Biochemist: An arginine on an exposed strand marks this site on the target, a fibronectin type-III domain of mouse receptor-type tyrosine-protein phosphatase delta.

The target sequence is: QPLNFKAEPESETSILLSWTPPRSDTIASYELVYRDGDQGEEQRITIEPGTSYRLQGLKPNSLYYFRLSARSPQGLGASTAEISARTMQS

The starting antibody Fv is: VH: QVQLVQSGAEVKKPGASVKVSCKASGYTFTNFGMHWVRQAPGQGLEWIGYIAASSGGTYYNQKFKNRVTMTRDTSTSTAYMELSRLRSEDTAVYYCARYRPATQKSSEYLDIWGQGTTLTVSS VL: DIQMTQSPSSLSASVGDRVTITCKASQSLRFFSVNYLNWYQQKPGKAPKLLIYAASSLQSGVPSRFSGSGSGTDFTLTISPVQAEDFATYYCQQNYSVQGTFGAGTKLELK

The predicted pose of the binder on its target:
Amino acid sequence: QPLNFKAEPESETSILLSWTPPRSDTIASYELVYRDGDQGEEQRITIEPGTSYRLQGLKPNSLYYFRLSARSPQGLGASTAEISARTMQS
Amino acid sequence: QVQLVQSGAEVKKPGASVKVSCKASGYTFTNFGMHWVRQAPGQGLEWIGYIAASSGGTYYNQKFKNRVTMTRDTSTSTAYMELSRLRSEDTAVYYCARYRPATQKSSEYLDIWGQGTTLTVSS
Amino acid sequence: DIQMTQSPSSLSASVGDRVTITCKASQSLRFFSVNYLNWYQQKPGKAPKLLIYAASSLQSGVPSRFSGSGSGTDFTLTISPVQAEDFATYYCQQNYSVQGTFGAGTKLELK
Repeated sequence: QPLNFKAEPESETSILLSWTPPRSDTIASYELVYRDGDQGEEQRITIEPGTSYRLQGLKPNSLYYFRLSARSPQGLGASTAEISARTMQS
Repeated sequence: QVQLVQSGAEVKKPGASVKVSCKASGYTFTNFGMHWVRQAPGQGLEWIGYIAASSGGTYYNQKFKNRVTMTRDTSTSTAYMELSRLRSEDTAVYYCARYRPATQKSSEYLDIWGQGTTLTVSS
Repeated sequence: DIQMTQSPSSLSASVGDRVTITCKASQSLRFFSVNYLNWYQQKPGKAPKLLIYAASSLQSGVPSRFSGSGSGTDFTLTISPVQAEDFATYYCQQNYSVQGTFGAGTKLELK
């Protein structure tokens, strides 16, 4: 699984996510799953290999929850623990 | 209009190699990866491999790992698949297919396919 | 590797019928609430065409008579009512791994 997964509010509509890649050589992509609050539907984004992702288009002053998993030829690996961040107020 | 146009049919003898091209148009080539899939006569679809959008990293079906090479030329928006040491079992139609990554509220899938390139391997 | 078992291999139907096609994966294709399973239609001499993504989401331009259901390892494509243009071969595909493995296909034929 990715290590040191962090979410930092960046603006009222964006949150910057960052992580350390797992030690595997075969990571083809990451799958980010997130939701708006406890009741929001889960959304997902496929991320090219890297160490960060700027999630945009979010609601102001809103709590979001995130999990991240790496994808390989064998499938999706174990996800990170759930983390959260709140977008800034306008 | 988004499209993928593949090179024409090939006839090869066992032991030879083939290189199939797939020219993309109507979109930013480096924003989307490319899968290659083949279909033997009367058979189903078989995944061959994938070349990633930004990195150009390649991932091959182990069945083909020592015989297949996928490349691309970003200046001509063209992807290539080369298969070496051909056998009669490699007779198939070969498709390129654009990989659409997941975005907010969508899943990933192969959204645009080339027309197919027929390869016949016979003595 | 993730194995995809599709059944039946073929079936016959009349226009107006309701048909179901099943697809079973050798491991779960679910990551949280999302299922990594697509359905494609292929007519002779043509490239496949996407019908359903994420197990149940209808691709733009695909008629609502196509629907997908299921979760985890067991998935179903339903066509109701079958139309003349629906006689084709249907494939499921997992995209849980980078490999994108397909089922063996189900040929839907006119009865």

Structural biologist: All structures and binding outcomes here are computed, and none has been measured. HC and LC mark the binder's heavy and light chains, each numbered sequentially. Each trial is compared with the template, the best design so far.

Biochemist: Does HC Y50→D leave binding intact?

Structural biologist: No, it severely impairs predicted binding. This CDR-H2 tyrosine has no steady target contact, and the variant has no reliable pose, so contacts don't explain the loss. The ring may support neighbouring loops.

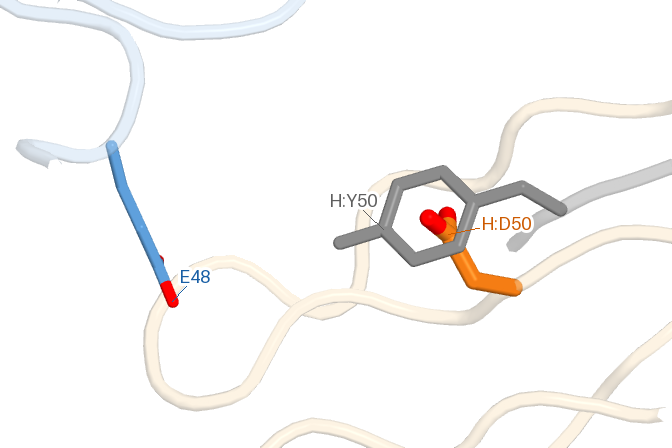
HC Y50→D, with the old side chain gray, the new one orange and target E48 blue. Throughout, dashed lines are the polar contacts of just the one model drawn; a bond that most other predictions lack is treated as absent in the text.

Biochemist: Does LC V98→E improve the fit to the target?

Structural biologist: No, modelled binding worsens. The CDR-L3 valine rests against target A28 and P73 and shares a backbone hydrogen bond with S72. Glutamate's placement is uncertain, but its charge probably suits that nonpolar patch poorly.

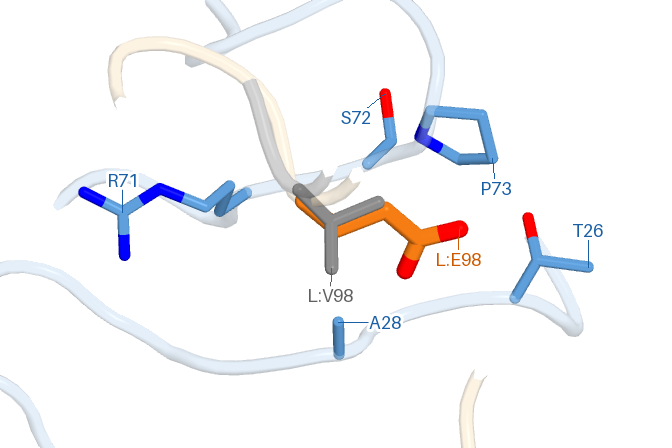
LC V98→E with target A28, S72 and P73.

Biochemist: Suppose we introduce LC S97→E. What happens to binding?

Structural biologist: Predicted binding decreases sharply. This CDR-L3 serine only grazes the target from R71 to G75. The variant cannot be placed confidently; a longer, charged side chain may crowd that turn.

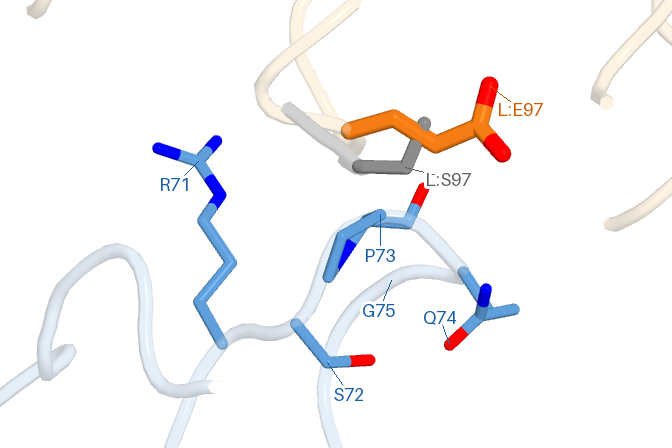
LC S97→E with target R71 through G75.

Biochemist: Does LC F32→D reduce affinity?

Structural biologist: Yes, computed affinity drops steeply. The CDR-L1 phenylalanine lies against target V33, R67 and S79. No dependable pose emerges with aspartate, which could in principle pair with arginine but probably cannot replace the ring's broad packing surface.

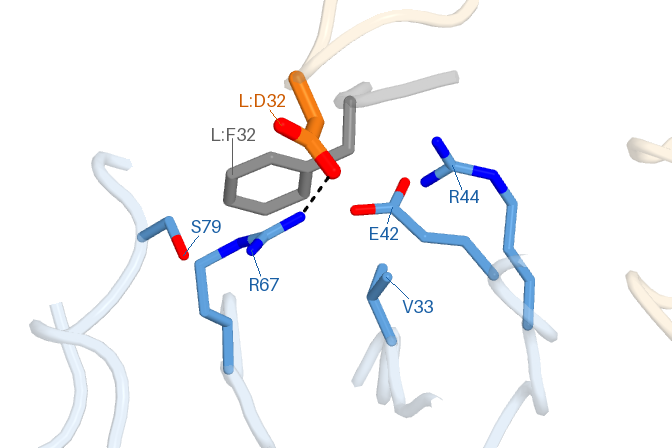
LC F32→D with target V33, R67 and S79.

Biochemist: Say whether HC E108→Q hurts or helps binding.

Structural biologist: It hurts, by prediction. This CDR-H3 glutamate forms a salt bridge with target R71 but sits near the like-charged E31. Glutamine's contacts are uncertain; removing the charge may cost more attraction than it relieves repulsion, with nothing else to compensate.

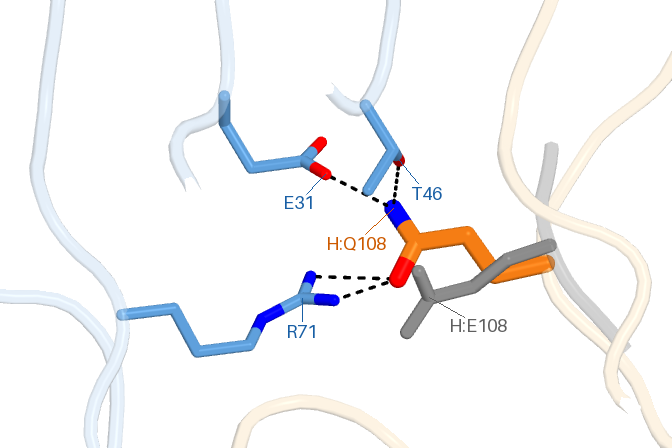
HC E108→Q with target E31, T46 and R71.

Biochemist: True or false: HC Q104→V makes a weaker binder.

Structural biologist: True, it is predicted to be much weaker. The CDR-H3 glutamine hydrogen-bonds to target Y34 and the Q56 backbone, and leans on I45. Valine gives no settled pose. Its side chain cannot make those bonds, and branching beside the backbone may distort the loop.

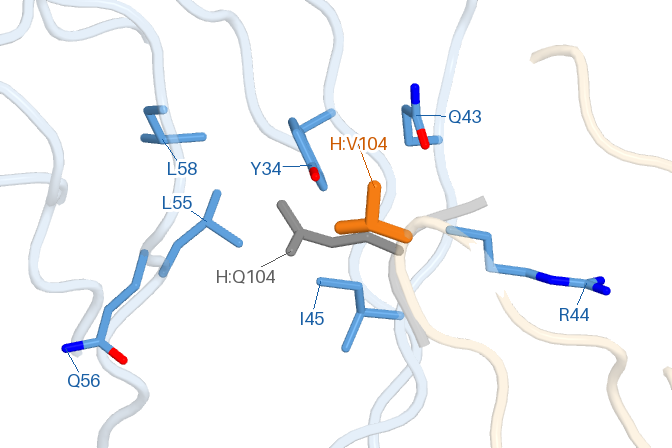
HC Q104→V with target Y34, I45 and Q56.

Biochemist: Does LC Y36→A leave binding intact?

Structural biologist: No, modelled binding suffers badly. This CDR-L1 tyrosine hydrogen-bonds to target E31 and R44, and nestles against both and L76. The variant's pose is unclear, but alanine presumably gives up both the polar bonds and the packing.

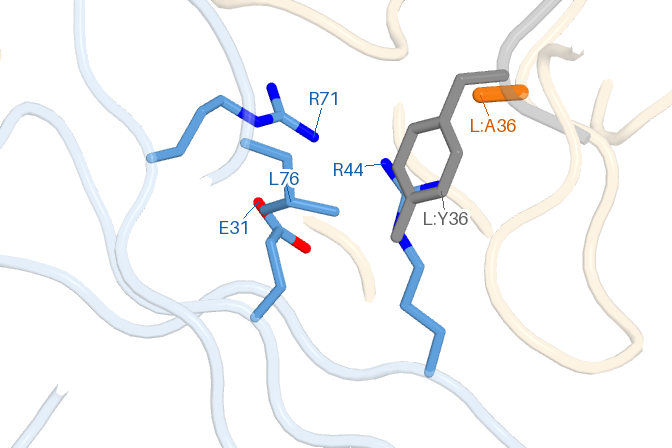
LC Y36→A with target E31, R44 and L76.

Biochemist: Does LC S33→G improve complementarity?

Structural biologist: No, predicted binding is about unchanged, so the template stays. The CDR-L1 serine's side-chain and backbone hydrogen bonds to target E42 disappear, as does LC F31's contact with target S79. New backbone bonds from LC F31 and F32 to target R44 may compensate.

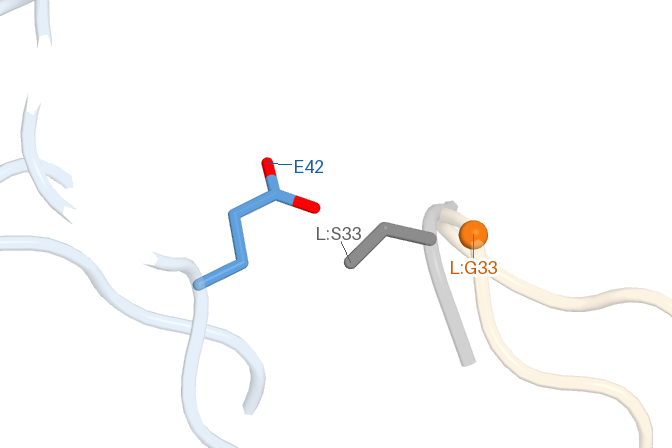
LC S33→G with target E42.

Biochemist: What happens if we introduce HC T103→F?

Structural biologist: Expected binding decreases greatly. The CDR-H3 threonine just brushes target R44 and I45. Phenylalanine yields no trustworthy pose, perhaps because the loop cannot accommodate a ring here. Light contact need not mean spare room.

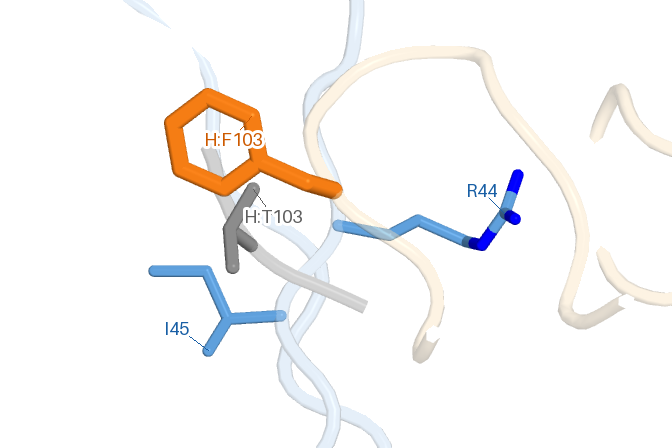
HC T103→F with target R44 and I45.

Biochemist: Does HC E108→P reduce affinity?

Structural biologist: No, predicted affinity increases, and this becomes the template. Proline only skims target R71, losing the salt bridge but also the repulsion from E31. Since glutamine also removes the charge and fares worse, I infer that proline helps by shaping CDR-H3.

Elsewhere, HC K105 gains a salt bridge to target E41, LC F31 a backbone bond to target R44, and LC F32 packing against target E42. HC A102 and Q104 leave target I45, and the glutamine loses its bond to target Q56.

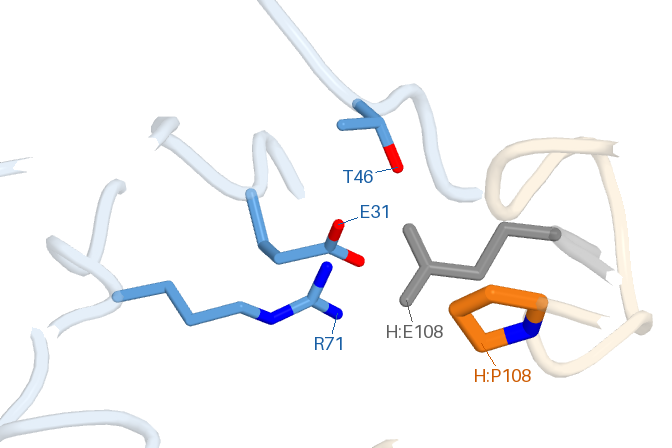
HC E108→P with target E31, T46 and R71.

Biochemist: Does LC V34→D hurt or help?

Structural biologist: It hurts predicted binding severely. Like the CDR-L1 valine, aspartate lies against target R44, and it adds a salt bridge there. HC Y59 also gains contact with target T26, and LC N95 a hydrogen bond to target R71. These gains don't explain the loss; stripping water from the carboxylate may cost more than they repay.

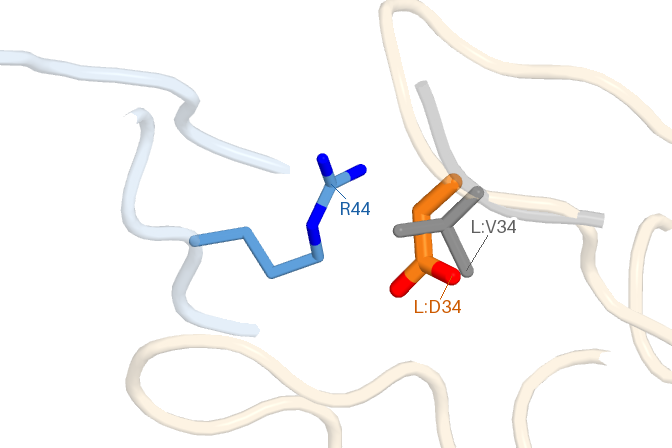
LC V34→D with target R44.

Biochemist: True or false: LC F32→R weakens binding.

Structural biologist: True, computed binding is far weaker. The ring in this template covers target V33, E42, R67 and S79, while arginine finds no convincing pose. With both charges faring badly, the position seems to need nonpolar packing.

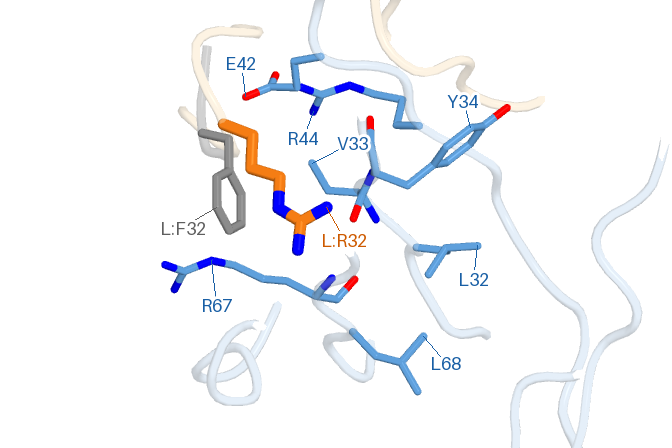
LC F32→R laid onto the earlier design's pose, with target V33, E42, R44 and R67.

Biochemist: Does HC Q104→G leave binding intact?

Structural biologist: Yes, and predicted binding improves, making this the template. With HC P108 present, the glutamine's only steady contact is a backbone-to-backbone hydrogen bond with target R44, which glycine keeps. Contacts therefore don't explain the gain. Glycine may allow a bend that valine resists, though valine's trial uses a different template.

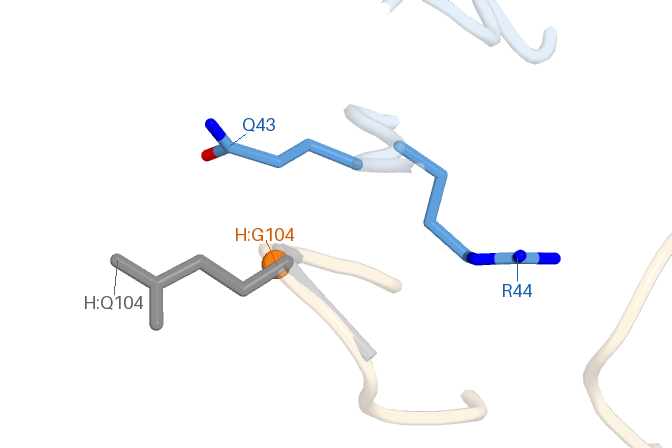
HC Q104→G with target Q43 and R44.

Biochemist: Does HC A102→M improve the fit?

Structural biologist: No, modelled binding worsens greatly. This CDR-H3 alanine tucks against target R44 while its backbone hydrogen-bonds to T46. Methionine's placement is unresolved, but its bulk could push those backbones apart.

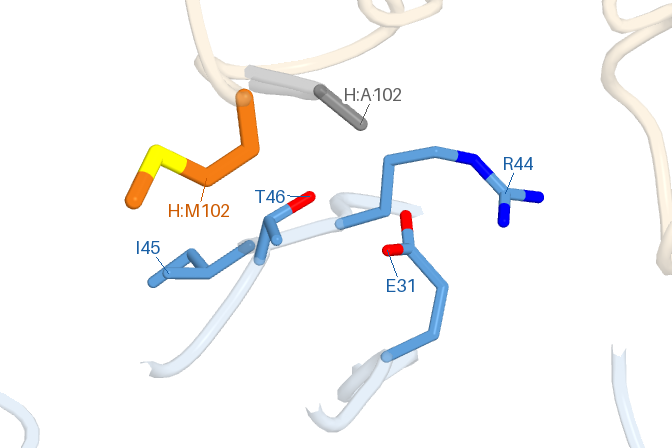
HC A102→M with target R44, I45 and T46.

Biochemist: Suppose we introduce LC S33→G on this template. What happens?

Structural biologist: Predicted binding decreases. The bonds to target E42 vanish again, but only LC F32 gains a backbone bond to target R44, since LC F31 already has one. That smaller compensation may be why a previously neutral change now carries a cost.

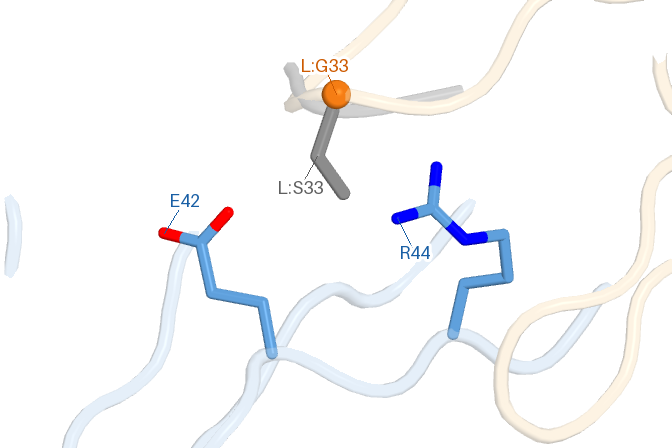
LC S33→G with target E42 and R44.

Biochemist: Does LC N95→D reduce affinity?

Structural biologist: No, computed affinity seems steady, and the template stays. This CDR-L3 position keeps its backbone hydrogen bond to target R71 and adds a salt bridge with it. The cost of dehydrating the new charge may cancel the attraction.

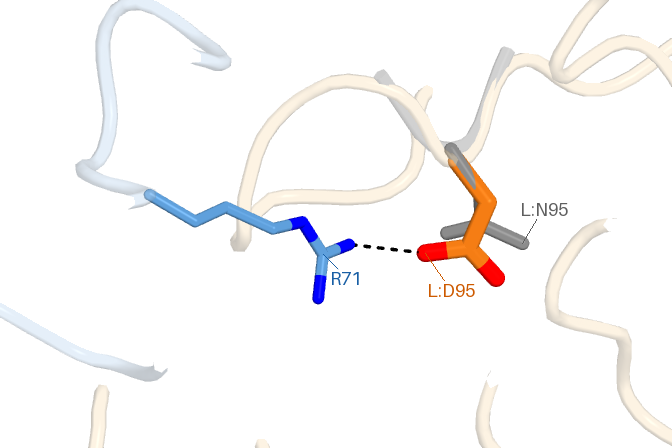
LC N95→D with target R71.

Biochemist: Say whether LC N95→S hurts or helps.

Structural biologist: It helps predicted binding and joins the template. Serine keeps the backbone bond to target R71, while HC Y99 and the LC S97 backbone lose their hydrogen bonds to that arginine, and LC V98 loses packing against target S72. The contacts don't account for the gain; serine may simply fit more easily than the larger asparagine or aspartate.

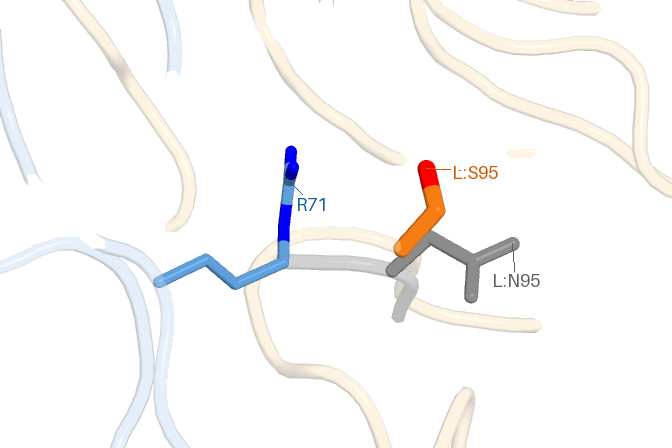
LC N95→S with target R71.

Biochemist: Which design is best overall?

Structural biologist: The one carrying HC E108→P, HC Q104→G and LC N95→S. Its predicted binding is far better than the starting design's, and its interface is modelled with confidence.

Its sequence is: VH: QVQLVQSGAEVKKPGASVKVSCKASGYTFTNFGMHWVRQAPGQGLEWIGYIAASSGGTYYNQKFKNRVTMTRDTSTSTAYMELSRLRSEDTAVYYCARYRPATGKSSPYLDIWGQGTTLTVSS VL: DIQMTQSPSSLSASVGDRVTITCKASQSLRFFSVNYLNWYQQKPGKAPKLLIYAASSLQSGVPSRFSGSGSGTDFTLTISPVQAEDFATYYCQQSYSVQGTFGAGTKLELK

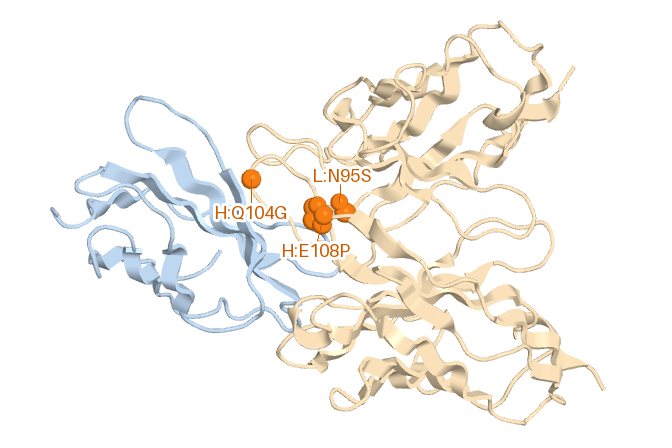
The final complex, with the target pale blue, the binder pale orange and side chains that differ from the start as orange spheres.

Biochemist: So what does this target want from a binder?

Structural biologist: The predictions favor aromatic packing from CDR-L1: LC F32 over target V33 and R67, and LC Y36 against target E31, R44 and L76. LC F31, LC Y96 and HC Y59 add further rings, though no trial tests them. Valine is preferred to an acid at LC 34, against target R44, and at LC 98, against target A28 and P73. LC S33 supplies a hydroxyl for target E42.

Where the binder's backbone makes the bonds, small side chains are often favored: HC A102 at target T46, HC G104 at target R44 and LC S95 at target R71. Proline suits HC 108, possibly through loop shape.

The predictions argue against extra bulk at HC 102 or 103, valine at HC 104, glutamate at LC 97, and replacing the rings at HC 50 or LC 32 with a charge. They also give no reason to add an acid just because a target arginine is nearby: even where the new salt bridge forms, predicted binding is unchanged or much worse.